A tryptophan, next to last in the target's chain, is the most distinctive residue of this binding site: a broad aromatic surface that a binder can cover with nonpolar side chains. The target is a DNA alkylation repair enzyme from Streptococcus, possibly one domain of it. The binder is a minibinder of two helices joined by a loop. Structures and effects on binding alike come from a structure prediction model's assessment of the interface; none is measured.

Target sequence: MSLADLLEELEAAKDLEKAGPMEAYMRNQFPFLGIVAPERNALYKKYFPSAKKAKVIDWAFVETCWEKEPREYQYVAANYLKAMQSYLTESDLPNLSVWS

Starting binder sequence: MKKEKEKLLKEAKKPLKKAKKEISDSIQFYEESSENIGPMSGPGSTLEDLKEVIETLDEIEKKVEKLLS

That tryptophan is W99. In the starting design, binder residues P15, L16 and A19 on helix 1 and L57 on helix 2 all pack against it. Along helix 2, binder D49 forms a salt bridge with target R40, L50 sits on target M26, R71 and Y75, and the leucines near the end cover target L88 and L93. The end of helix 1 and the loop face target Y25, R27 and Q29. Each variant below is built on the best design so far, the incumbent.

## Variant 1

The F29->Y/M40->R/V53->A variant is predicted to be destabilizing for binding, and the incumbent stays. At the end of helix 1, Y29 keeps the packing of F29 on target R27 and Q29. In the loop, residue 40 only grazes target Y25 before and after. On helix 2, V53 packs on target Y75 and A78, whereas A53 reaches only Y75. The smaller alanine may leave nonpolar surface at A78 uncovered, though the three mutations are not separated.

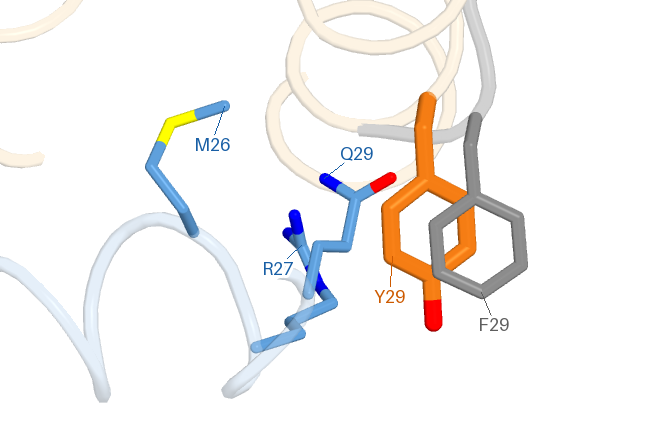
Close-up of F29->Y, with the old side chain gray, the new one orange and target residues M26, R27 and Q29 blue. Only one of the repeated predictions is pictured each time, with dashes for its possible hydrogen bonds; the text counts only contacts that most of the models share.

## Variant 2

The variant carrying K5->E/L16->Y/K18->I is modelled as by far the weaker binder toward the target, so it is not carried forward. All three positions are on helix 1. In the incumbent, K5 lies near target E90, L16 packs on L96 and W99, and K18 packs on S100. In the variant, none of the three new side chains is placed with confidence. K5->E sets a negative charge near the negative E90, which may contribute, but the loss cannot be assigned to one mutation.

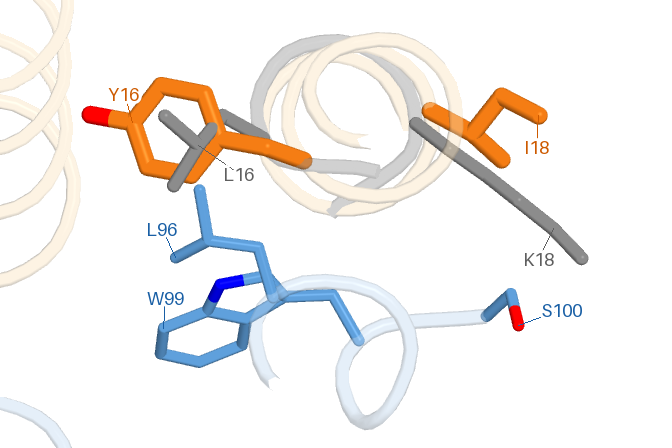
Close-up of L16->Y and K18->I beside target residues L96, W99 and S100.

## Variant 3

S26->A/Y30->A/P43->A seems to help binding, by prediction, and this variant becomes the incumbent. On helix 1, S26 loses its backbone hydrogen bond to target Q29, while A26 still packs on F30. Y30 gives up its hydrogen bond to target Y25 and its packing on R27; A30 packs on Y25 and M26 and makes a backbone hydrogen bond to Y25. In the loop, A43 keeps M22 and Y25 but not P21. Elsewhere, binder E22 gains a hydrogen bond to W66. Small side chains may simply fit better here, since the count of lost and gained contacts does not explain the improvement.

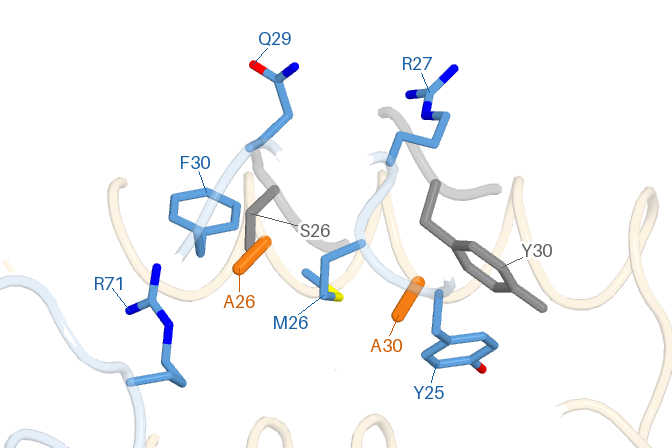
Close-up of Y30->A and S26->A with target residues Y25, M26, R27, Q29, F30 and R71.

## Variant 4

Against the incumbent, L16->I/A19->F/T46->I likely loses on binding, according to the prediction, and the incumbent is kept. On helix 1, I16 no longer holds target W99, and F19 leaves W99 for W66, R71, Q74 and Y75. On helix 2, I46 keeps M22 and Y25 and adds P21, but gives up M26 and F32. The whole binder shifts on the target. The large ring at position 19, where alanine was, may push the helix out of place, but the other two mutations could share the blame.

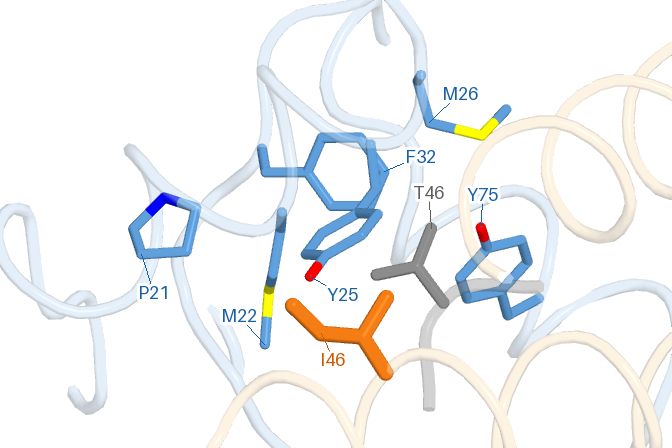
Close-up of T46->I with target residues P21, M22, Y25, M26, F32 and Y75.

## Variant 5

E22->Y/L68->Y is expected to render the binder less potent at binding the target than the incumbent, which therefore remains. On helix 1, E22 has a hydrogen bond to target W66; Y22 packs on that tryptophan instead. Near the end of helix 2, L68 packs on E90 and L93, and Y68 keeps only L93. Tyrosine is bulkier and more polar than leucine, so it may suit the greasy L93 less well. Which mutation matters more is unresolved.

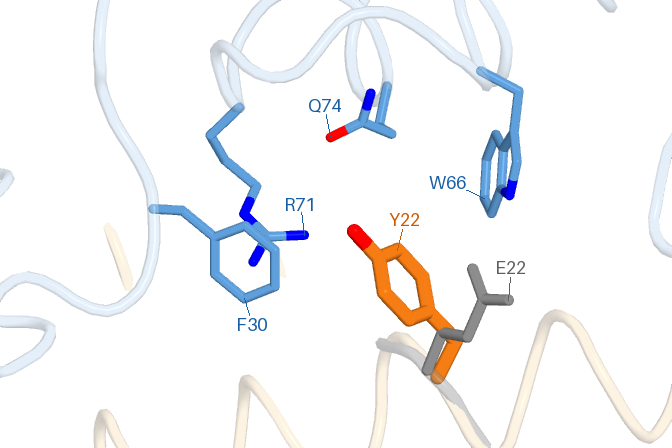
Close-up of E22->Y with target residues F30, W66, R71 and Q74.

## Variant 6

The A26->S/A30->L/E59->F variant is modelled as destabilizing for binding and is dropped. At position 26, serine makes only glancing contact with the target, where alanine packs on F30. L30 still packs on target Y25 and M26, but the backbone hydrogen bond to Y25 is gone. On helix 2, E59 forms a hydrogen bond to target Q85, while F59 can only pack on it. Replacing a polar partner of Q85 with a nonpolar ring is one plausible cost among the three mutations.

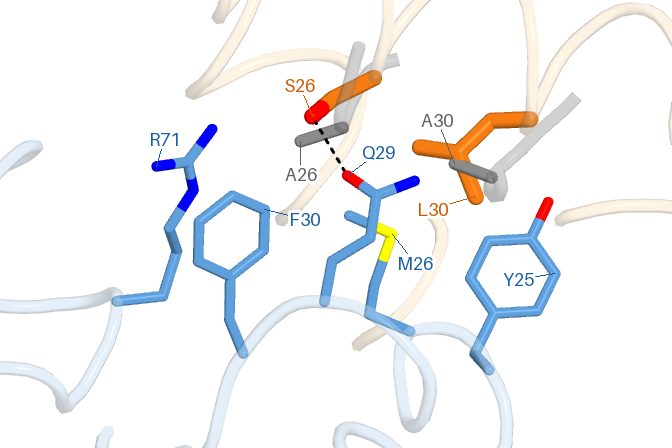
Close-up of A26->S and A30->L with target residues Y25, M26, Q29, F30 and R71.

## Variant 7

The variant built with A12->G/F29->G/L50->K is, in the prediction, much the weaker binder toward the target; the incumbent is unchanged. On helix 1, residue 12 touches L96 only lightly in either form, and G29 swaps the packing of F29 on M26, R27 and Q29 for a backbone hydrogen bond to R27. On helix 2, K50 reaches target M26 and F30 as well as the R71 and Y75 that L50 covers. Those added contacts bring a positive charge close to the positive R71, and this repulsion may outweigh them. The two glycines may contribute too.

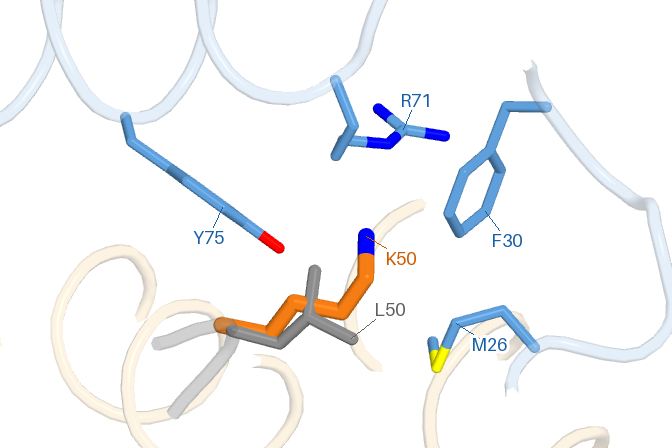
Close-up of L50->K with target residues M26, F30, R71 and Y75.

## Variant 8

P15->N/S34->P/A43->V seems not to matter for binding, as far as the prediction shows, and the incumbent stays. On helix 1, P15 packs on target L96 and W99; N15 keeps L96 and exchanges W99 for S97. In the loop, S34 loses its hydrogen bond to target Y25 when it becomes proline, and V43 holds Y25 but not M22. Backbone hydrogen bonds from binder A26 to Q29 and from F29 to R27 appear. These gains may offset the losses, though the mutations could also have small opposing effects.

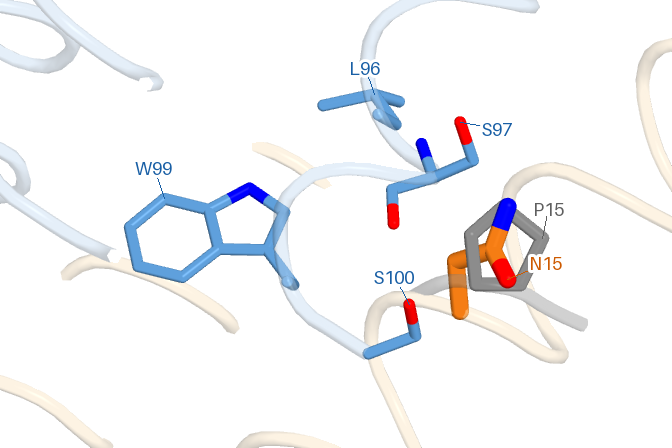
Close-up of P15->N with target residues L96, S97, W99 and S100.

## Variant 9

Against the incumbent, S33->L/L50->I/L67->G likely loses on binding by a wide margin, in the model's estimate, and goes no further. In the loop, the side chain of S33 has a hydrogen bond to the backbone of target Y25; L33 has no steady contact at all. On helix 2, I50 moves off R71 and Y75 onto M26. Farther along, L67 packs on L88 and T89, and G67 touches nothing. Glycine has no side chain to cover L88, a likely part of the loss, although all three positions give up contacts.

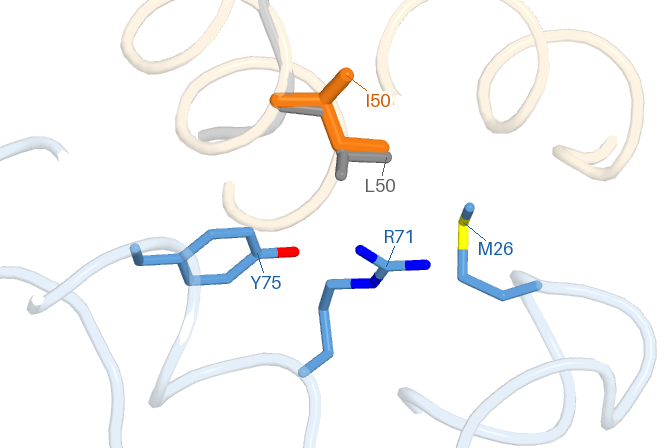
Close-up of L50->I with target residues M26, R71 and Y75.

## Variant 10

S45->D/L50->D is predicted to render the binder more potent at binding the target than the incumbent, and it takes over that role. At the end of the loop, S45 has no steady contact, while D45 forms a hydrogen bond to target Y25. On helix 2, L50 packs on R71 and Y75; D50 forms a salt bridge with R71, a hydrogen bond to Y75, and packs on Y75 and M26. The hydrogen bond from binder E22 to W66 disappears. The negative charge at position 50 plausibly suits the positive R71, but the two mutations arrive together and their shares are unknown.

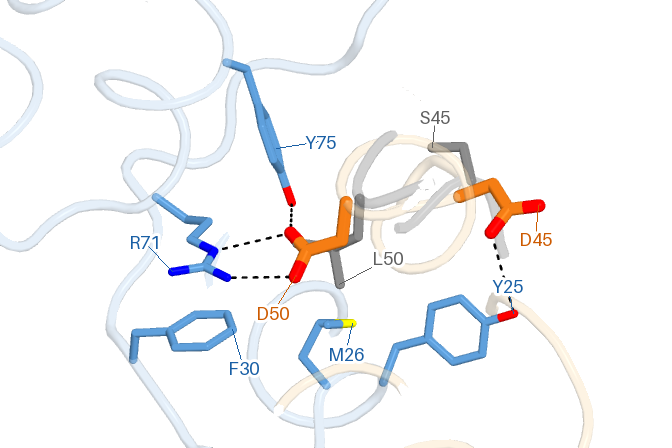
Close-up of L50->D and S45->D with target residues Y25, M26, F30, R71 and Y75.

## Variant 11

The D49->N/L57->A variant is computed to be destabilizing for binding, leaving the incumbent in place. Both positions are on helix 2. D49 has a salt bridge with target R40; N49 retains a hydrogen bond to R40 and the packing on Y75, but carries no charge. L57 packs on target W99, and so does A57, with a much smaller side chain. Reduced nonpolar cover over the large W99 may explain the loss, though the change at position 49 is not ruled out.

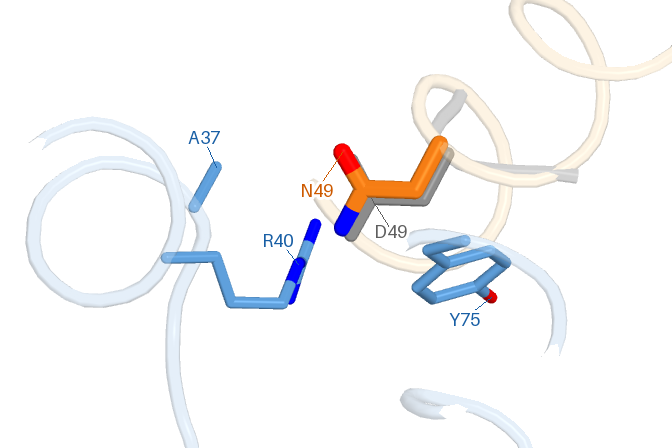
Close-up of D49->N with target residues A37, R40 and Y75.

## Variant 12

The variant made with T46->V/L57->A/L67->I is, by prediction, the weaker binder toward the target, and is not adopted. At the start of helix 2, V46 keeps the packing of T46 on M22, M26 and F32 but loses the backbone hydrogen bond to Y75. A57 again replaces L57 on W99. I67 stays on L88 and T89 and adds E90. The smaller side chain facing W99 is a plausible cause, but no mutation here is tested alone.

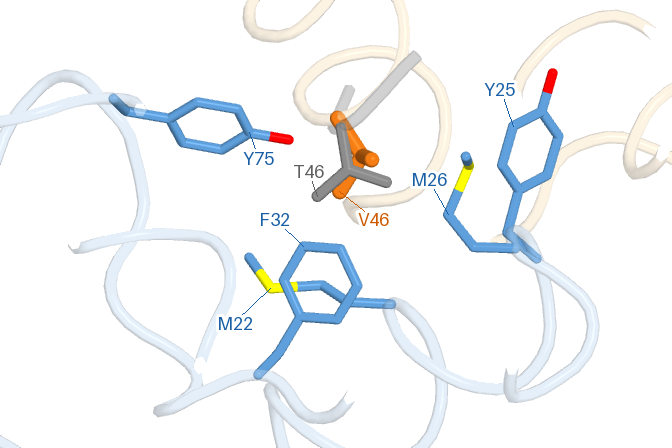
Close-up of T46->V with target residues M22, Y25, M26, F32 and Y75.

## Variant 13

K18->E/G42->L seems to hurt binding in the prediction, so the incumbent holds. On helix 1, binder K18 packs on target S100, and its side chain has a hydrogen bond to that residue's backbone; E18 only brushes W99 and S100. In the loop, G42 lies lightly against target K18 and V36, whereas L42 packs on target K18. Nearby, binder P39, M40 and T46 each lose a contact. A bulky nonpolar side chain against a charged lysine may be a poor match, but the two mutations are not separated.

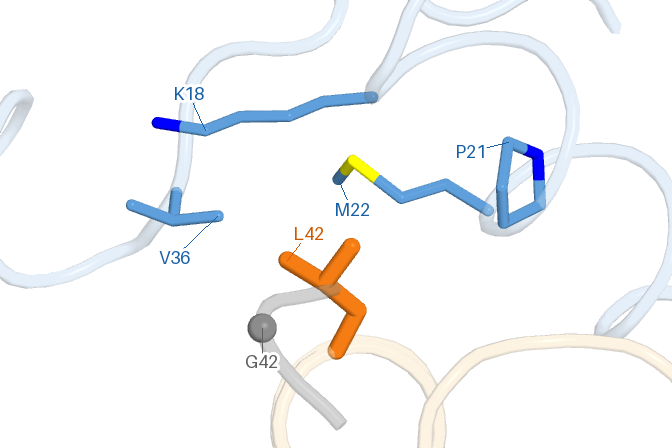
Close-up of G42->L, the old binder laid onto the new pose, with target residues K18, P21, M22 and V36.

## Variant 14

Against the incumbent, N36->Q/E59->Q likely ties on binding, as modelled, and nothing is carried forward. In the loop, residue 36 is at the margin of the interface in both forms. On helix 2, E59 has a salt bridge with target K82 and a hydrogen bond to Q85; Q59 loses the first and keeps the second. Glutamine is still polar and close to glutamate in size, which may be enough here.

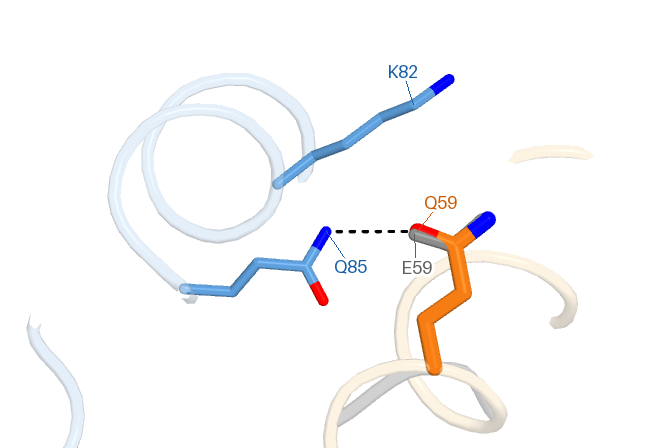
Close-up of E59->Q with target residues K82 and Q85.

## Variant 15

S34->N/E35->G/T46->V is expected to render the binder equally potent at binding the target, and the incumbent remains. In the loop, the side chain of N34 gains a hydrogen bond to the backbone of target Y25, while G35 loses the backbone hydrogen bond that E35 makes to R27. On helix 2, V46 keeps every contact of T46, including the backbone hydrogen bond to Y75, and adds Y25. Valine and threonine are nearly the same size, which fits the small effect.

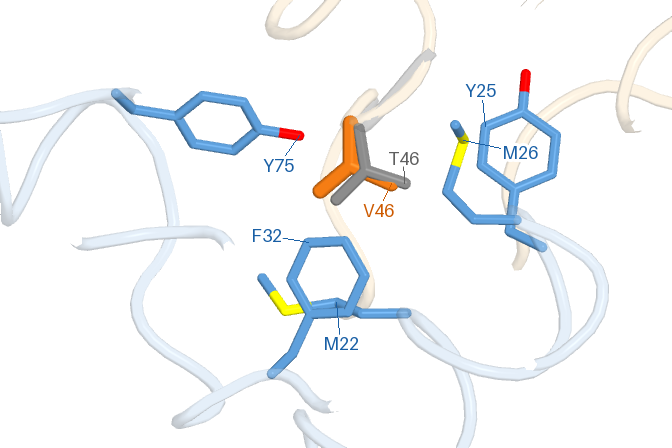
Close-up of T46->V with target residues M22, Y25, M26, F32 and Y75, in the variant that also carries S34->N and E35->G.

## Variant 16

The I23->V/F29->M variant is predicted to be neutral for binding, so the incumbent is retained. Both positions are on helix 1. V23 packs on target W66 just as I23 does. M29 keeps Q29 and gives up R27. Both replacements are nonpolar side chains, and that similarity may be why little changes.

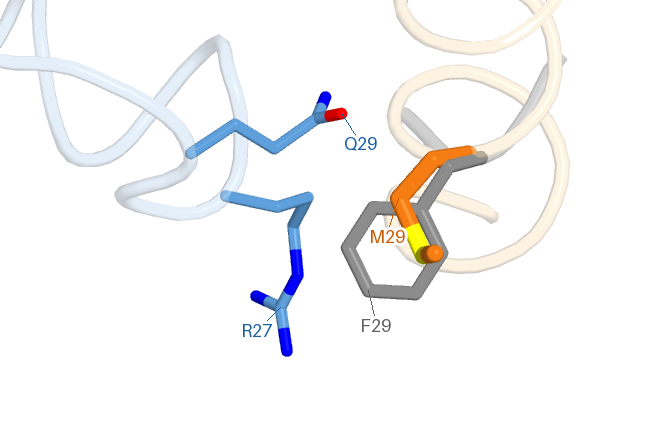
Close-up of F29->M with target residues R27 and Q29.

## Variant 17

The variant with K18->L/G44->M/D49->Y is modelled as neither stronger nor weaker toward the target, and the incumbent stands. L18 loses the hydrogen bond that binder K18 makes to the backbone of S100. Residue 44, in the loop, is peripheral in both forms. On helix 2, Y49 gives up the salt bridge with R40, but its side chain forms a hydrogen bond to the backbone of target A37 and packs on A37 and Y75. The large, partly polar tyrosine may make up for the missing charge.

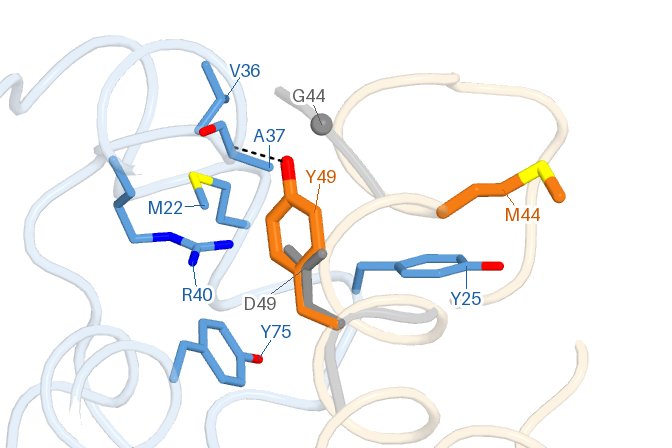
Close-up of D49->Y and G44->M with target residues M22, Y25, V36, A37, R40 and Y75.

## Variant 18

F29->Q/N36->Q seems not to matter for binding, the prediction suggests, and the incumbent is unchanged. Q29 on the binder still packs on target Q29 but leaves R27. Q36 loses the faint contacts of N36, and binder D45 adds packing on Y25. A polar side chain may be acceptable at position 29 because its neighbors on the target, R27 and Q29, are polar themselves.

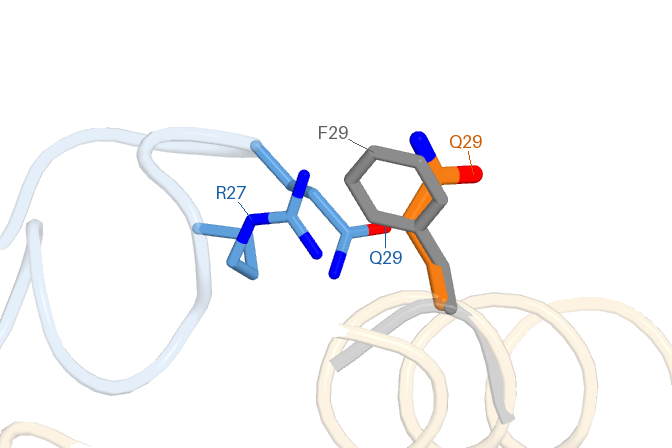
Close-up of F29->Q with target residues R27 and Q29.

## Variant 19

Against the incumbent, F29->V/G38->P likely ties on binding, again by prediction, and is not carried forward. V29 packs on target Q29 but not R27. In the loop, G38 only skims Y25, and P38 has no steady contact. Binder A30 gains a backbone hydrogen bond to R27, and I37 packs on A24 and R27. These new contacts may balance the smaller side chain at position 29.

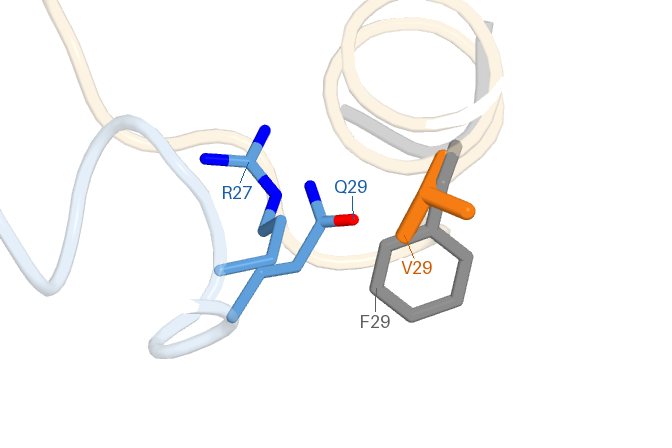
Close-up of F29->V with target residues R27 and Q29.

## The final design

The best design is the incumbent set by S45->D/L50->D, which also carries S26->A/Y30->A/P43->A. It is predicted to bind far better than the starting design, with a confidently modelled interface.

Final binder sequence: MKKEKEKLLKEAKKPLKKAKKEISDAIQFAEESSENIGPMSGAGDTLEDDKEVIETLDEIEKKVEKLLS

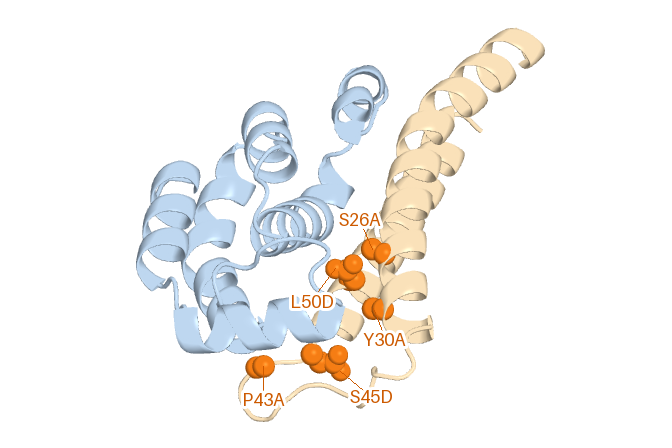
The whole final complex, target pale blue and binder pale orange, with the side chains that differ from the start shown as orange spheres.

## What this target wants from a binder

The predictions favor a binder that covers target W99 with nonpolar side chains. Leucine is the safest choice at positions 16 and 57: isoleucine or tyrosine at 16, and alanine at 57, appear only in losing variants, always beside other mutations. Leucines at 67 and 68 cover L88 and L93. Glycine at 67 is best avoided, since it belongs to a variant that loses badly.

Facing R71 and Y75, position 50 favors aspartate. Lysine and isoleucine there both occur in variants that fall far behind, and like charge makes lysine the clearer one to avoid. At position 49, aspartate pairs with R40, yet tyrosine is tolerated in a variant that ties, so that salt bridge does not look essential. Position 59 favors a polar side chain near Q85: glutamine ties, while phenylalanine is part of a loss.

Where helix 1 meets Y25, M26 and F30, small side chains are favored. Alanines at 26 and 30 come in with an improvement, and serine and leucine there are part of a loss. Alanine also looks preferable to phenylalanine at 19.

Other positions are more forgiving. Position 29 accepts methionine, glutamine or valine without a predicted change, and 46 accepts valine in one of two variants. Position 18 tolerates leucine, while glutamate occurs only in a loss. Because nearly every mutation was tried in company, these are preferences to test singly, not settled rules.